The target is a bacterial PIN domain-containing protein: MTFLLDTNLLLWSVFERMRVPPAAVELLLDPSNDFVFSVASIWEVAIKSAKHPQTFFADAAKLRSSLLSLGYLELLIASEHAIASAGLPFHHRDPFDRLLVAQAIVEDLRLLTVDGGLTAYSSLIAAV

The starting binder is a 123-residue nanobody: EVQLVESGGGLVQAGGSLRLSCAASGFTSDLYTDGWYRQAPGKQRVVVASISFIDRITYSNSVKGRFTISRDNAKNTVYLQMNSLKPEDTAVYYCAKEIPLIARRRSGEEDYWGQGTQVTVSS

Predicted starting complex, target first:
Amino acid sequence: MTFLLDTNLLLWSVFERMRVPPAAVELLLDPSNDFVFSVASIWEVAIKSAKHPQTFFADAAKLRSSLLSLGYLELLIASEHAIASAGLPFHHRDPFDRLLVAQAIVEDLRLLTVDGGLTAYSSLIAAV
Amino acid sequence: EVQLVESGGGLVQAGGSLRLSCAASGFTSDLYTDGWYRQAPGKQRVVVASISFIDRITYSNSVKGRFTISRDNAKNTVYLQMNSLKPEDTAVYYCAKEIPLIARRRSGEEDYWGQGTQVTVSS
Repeated sequence: MTFLLDTNLLLWSVFERMRVPPAAVELLLDPSNDFVFSVASIWEVAIKSAKHPQTFFADAAKLRSSLLSLGYLELLIASEHAIASAGLPFHHRDPFDRLLVAQAIVEDLRLLTVDGGLTAYSSLIAAV
Repeated sequence: EVQLVESGGGLVQAGGSLRLSCAASGFTSDLYTDGWYRQAPGKQRVVVASISFIDRITYSNSVKGRFTISRDNAKNTVYLQMNSLKPEDTAVYYCAKEIPLIARRRSGEEDYWGQGTQVTVSS
């Protein structure tokens, strides 16, 4: 099965394994599963690192190249993802989260998230 | 041969300082997160501090502001500077090199752990 990861779960899966919920650990260890990261998550990391370097440092270019070498698949942002995100019901969520939800819906991917609040958007959103 | 060797543990009075070192040899990959863990008697091993291969640093709340992790790539050594030590910091401290979970499903991909060094903080 193919899963899109939210930004937090993506980062934890690479750098902070102890924060990954047990259900997500089982999925990540299962060789039958593929994992996808969005360019939106790379951009979010780049913004956070630039804005808060004292509390959040991460080299976005190194992150991307490492994810690819680990076998993660990259999902680009298309215009239809951005358009779909504007049509989502308003739940006052982070624009990066809204874009990830829209990408999951448009691409028919399961989005794994630690934010249970996102499940209101679609049955494709799996809280772990 | 892959090895991690901790040093710098010992007995220290409360309020004192220690510097732990973790010397690494035999590693060819750079996709590891370096971490310090501790285990008090009868308790689970817990993370204290980590520094990722993209230099992202994380601390547990119980040591934040008192402990500092650092890395010297030229010496293949990771350090834990422990200041303002408390009796509750008493534990065996382990260094580790951990790979991402997705990599562990590959043949030959492993985490590595040191043997541990005792830190005892007297009141």

The site is mostly helical, with a hydrophobic surface that includes target V14, F15, L28, L29 and L70, alongside charged E16, R17 and K62. The nanobody's CDR2 loop sits against target F15, while CDR3 reaches from target R17 to L70. Residues are numbered sequentially along each chain, not by an antibody scheme. All structures and binding changes here are computed predictions, not laboratory measurements.

If E98L is applied to the binder's CDR3, predicted binding goes up. The glutamate forms a salt bridge with target R17, and leucine gives this up while still resting against the arginine. Nonpolar contact may be worth more than the charge pair in this setting, since a partly buried carboxylate must shed water. This variant becomes the running best.

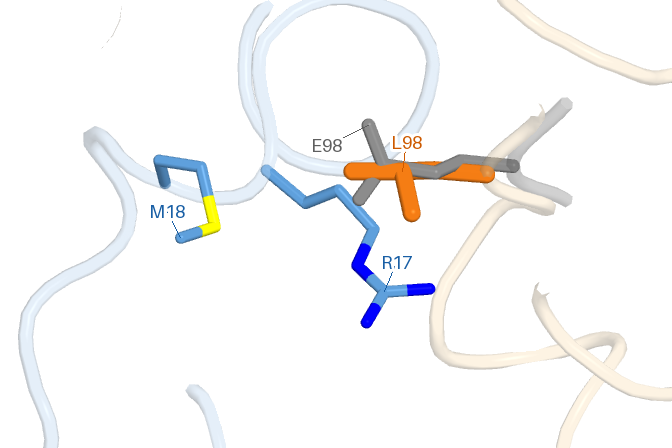
E98L beside target R17 and M18, with the old side chain gray, the new one orange and target residues blue. Dashes in these pictures mark polar contacts in a single prediction; the description keeps to bonds found in a majority of the models.

In the predictions, R105L in CDR3 appears to compromise binding. Arginine hydrogen-bonds to the backbone of target D30 and N33 and touches L29 through P31, whereas leucine keeps only nonpolar contact with L29 and D30. A bulky hydrophobic group may be a poor neighbor for this polar backbone. The binder keeps R105.

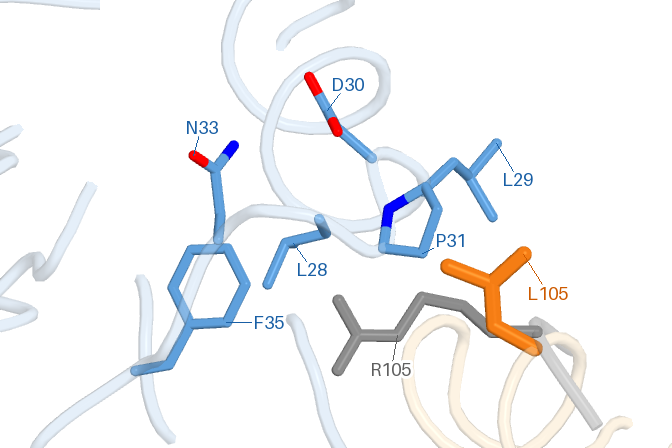
R105L near target L29, D30, P31 and N33.

D55Y in CDR2 appears inconsequential for predicted binding. Tyrosine touches target F57, as aspartate does, and also reaches D59. Elsewhere, binder D30 gains a salt bridge with target K62 while binder T58 leaves target E16. These changes may offset one another, and the running best stands.

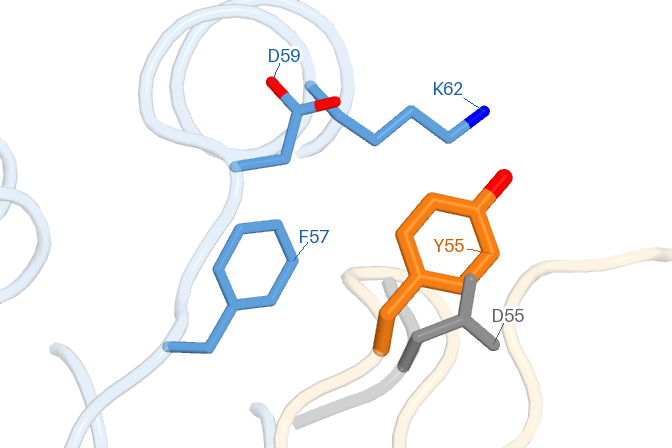
D55Y with target F57, D59 and K62.

With R105S, modelled binding stays about flat. Serine touches only target L29 and loses the arginine's hydrogen bonds, although binder R106 now bonds to the backbone of target N33. That compensation, or serine's small polar side chain, may explain why it is tolerated where leucine is not. The substitution is not adopted.

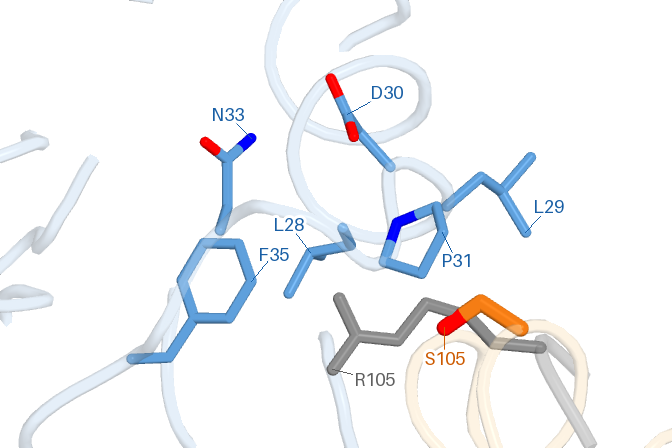
R105S near target L29, D30, P31 and N33.

According to the model, I102S in CDR3 appears to weaken binding severely. Isoleucine lies against target L70 and Y72, but serine reaches only Y72, and binder R105 also loses some packing. The likely cause is a hydrophobic patch left poorly covered by a short polar residue. I102 stays.

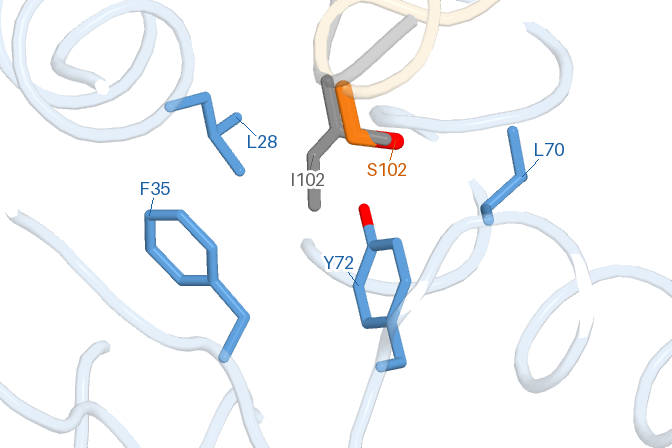
I102S among target L28, F35, L70 and Y72.

R106G appears to matter little for computed binding. This CDR3 arginine only grazes target L70, and glycine makes no lasting contact, so there is probably little to lose. The running best is unchanged.

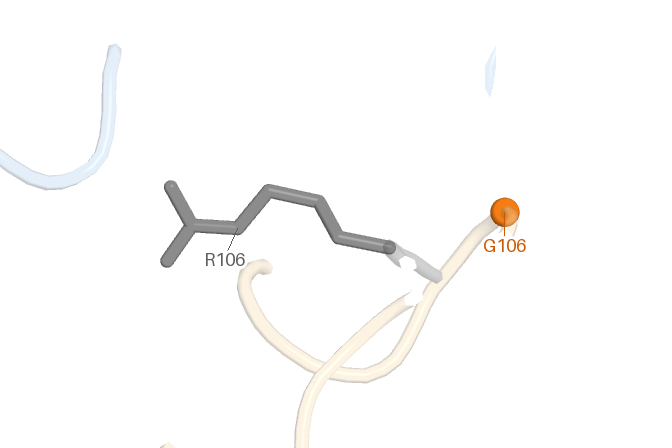
R106G, with the old binder laid onto the new pose and no target residue near enough to draw.

If I54L and T58H are applied together in CDR2, expected binding holds roughly level. Leucine preserves the contacts with target F15 and K62 and trades A58 for L63, while histidine meets target E16 just as threonine does. Much the same surface seems to be covered, and neither substitution is carried forward.

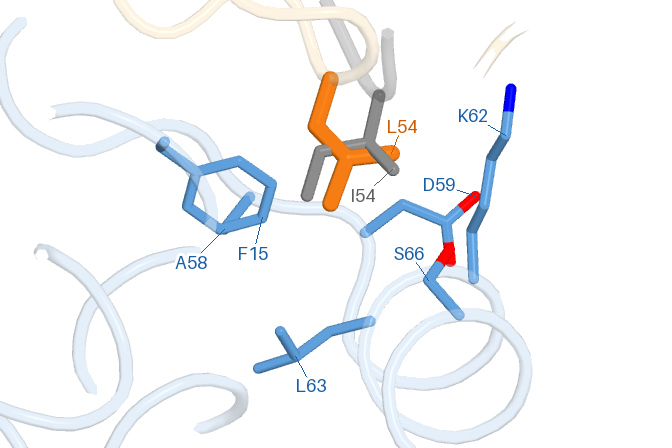
I54L with target F15, A58, K62 and L63.

As modelled, S52V in CDR2 appears to reduce binding. Both serine and valine sit against target F15, so the contacts do not explain the drop. The branched valine might crowd the position or disturb the loop. Serine is retained.

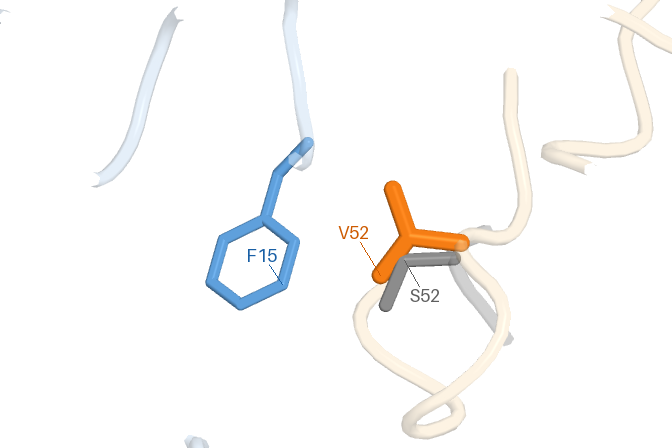
S52V next to target F15.

I99M in CDR3 appears neutral for predicted binding. Either residue hydrogen-bonds to target R17 through its own backbone, an interaction that plausibly depends little on the side chain. The running best keeps I99.

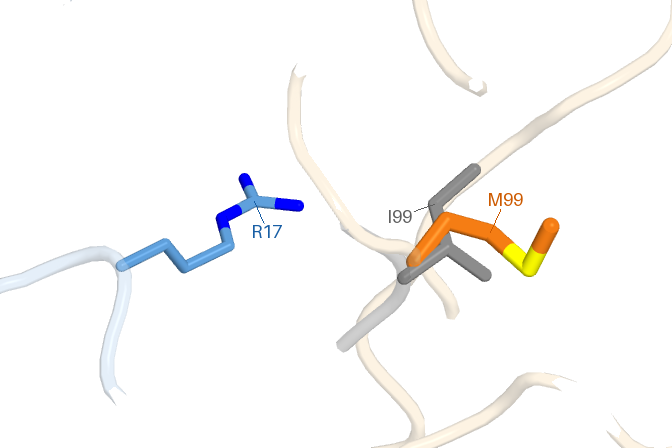
I99M next to target R17.

When R56F is made in CDR2, computed binding rises. Arginine forms a salt bridge with target E16 and touches target F56. Phenylalanine loses the bridge but settles against target F15, F56 and A58, suggesting that this aromatic patch prefers a ring to a charge. Meanwhile, binder L98 shifts from target R17 to M18. The running best now carries E98L and R56F.

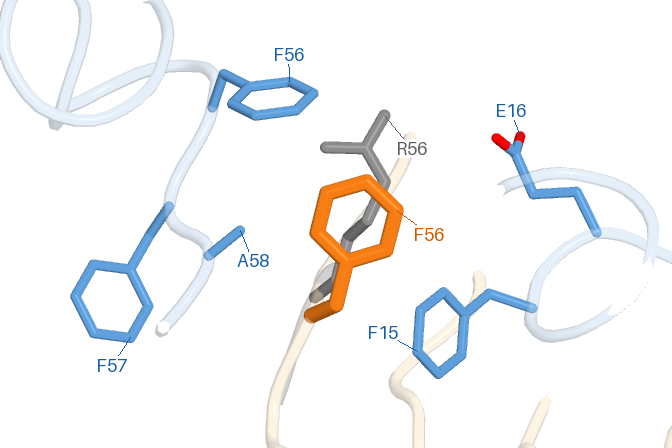
R56F among target F15, E16, F56 and A58.

Per the model, the reversion L98E appears to compromise binding. Leucine rests on target M18, whereas the returning glutamate only brushes R17 and M18, without recovering its salt bridge. Exchanging nonpolar contact for an unpaired charge probably accounts for the loss, and the variant is set aside.

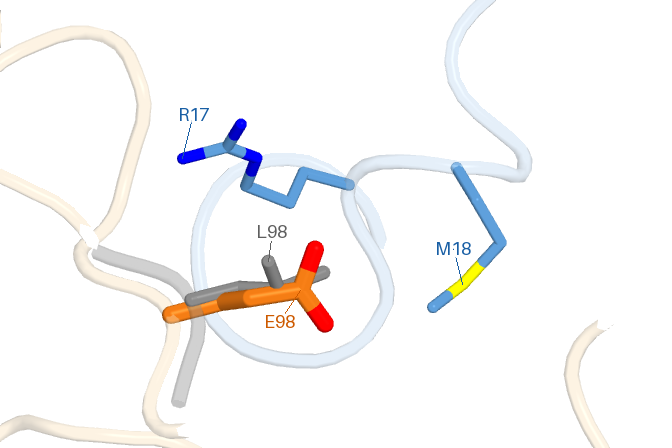
L98E beside target R17 and M18.

S52V and R105L together appear highly detrimental to predicted binding. In the running best, S52 touches target F15 and R105 hydrogen-bonds to the backbone of target L28, D30 and N33. The variant cannot be placed reliably on the target, so its contacts are unknown. Each substitution is unfavorable alone in an earlier background, and their costs may compound. Neither is kept.

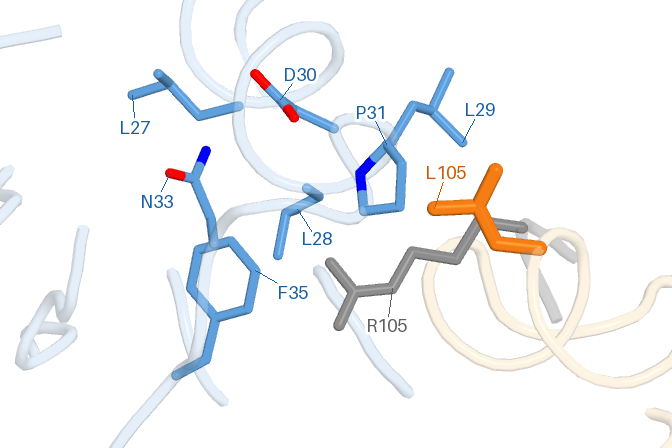
R105L with target L28, L29, D30, P31 and N33.

If D55W and L98E are applied together, predicted binding goes up. Tryptophan leans on target F57, which aspartate hardly reaches in the running best, and glutamate exchanges leucine's contact with target M18 for a salt bridge with R17. Binder D30 and F53 also engage target K62 and binder I54 gains target V14, though some contacts with target E16, L29 and L70 lapse. Because L98E alone is unfavorable in the same background, D55W is the likely source of the gain, perhaps by shifting the pose so that the glutamate can pair. This variant becomes the running best.

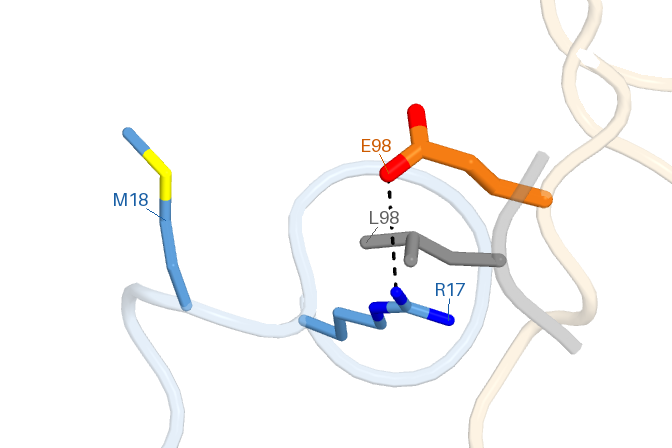
L98E, made together with D55W, beside target R17 and M18.

In the predictions, combining F56W with E98D appears to undermine binding badly. Tryptophan keeps the contacts with target F15 and F56 and adds L11, while the shorter aspartate touches target R17 without a salt bridge. An oversized ring, the lost charge pair or both could be responsible. The binder retains F56 and E98.

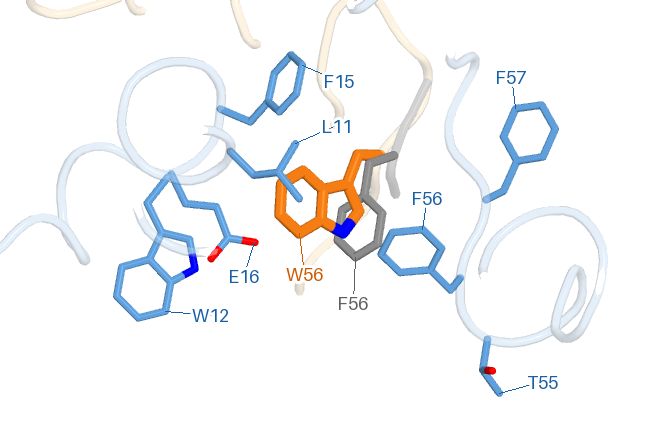
F56W among target L11, W12, F15 and F56.

T58N in CDR2 appears inconsequential for modelled binding. Threonine has no stable target contact in the running best, and asparagine merely skims target F15 and E16, suggesting a peripheral position. The substitution is not adopted.

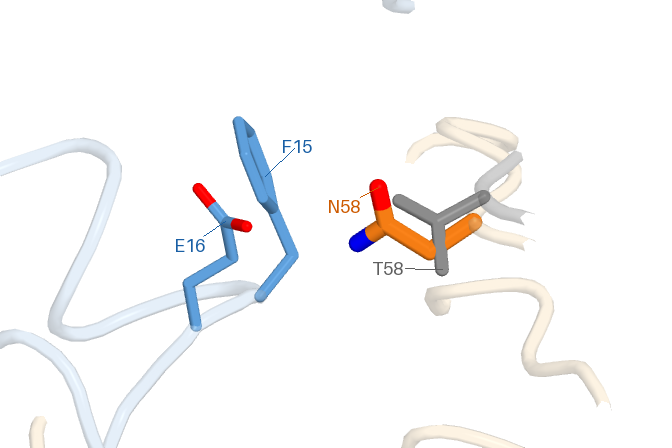
T58N near target F15 and E16.

The best design overall carries D55W and R56F, with position 98 back at its original glutamate. It is predicted to bind far better than the starting nanobody, and its interface is modelled with confidence.

Its sequence is: EVQLVESGGGLVQAGGSLRLSCAASGFTSDLYTDGWYRQAPGKQRVVVASISFIWFITYSNSVKGRFTISRDNAKNTVYLQMNSLKPEDTAVYYCAKEIPLIARRRSGEEDYWGQGTQVTVSS

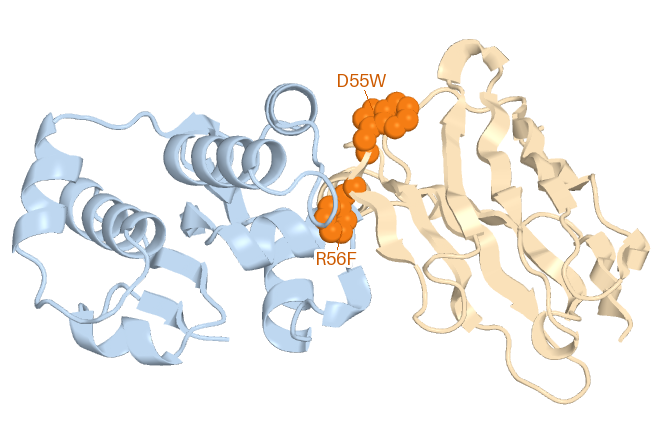
The final complex, with the target pale blue, the binder pale orange and the side chains changed by D55W and R56F as orange spheres.

Against this target, the predictions favor hydrophobic contact from both CDR2 and CDR3. In CDR2, that means tryptophan at 55 against target F57 and phenylalanine at 56 against target F15 and F56, with binder F53 and I54 covering target V14 and K62. Aromatic character alone may not suffice, since tyrosine at 55 brings no gain in an earlier background. In CDR3, binder L101 and I102 lie on the helical surface and make backbone hydrogen bonds with target S13, and position 102 appears to need a substantial nonpolar side chain for target L70 and Y72.

Position 98 depends on context: leucine is preferred with D55, while glutamate paired with target R17 does well alongside W55. Positions 58, 99 and 106 tolerate the substitutions tried, as does 54 with leucine. The predictions argue against serine at 102, valine at 52, leucine at 105 and the combination of F56W with E98D.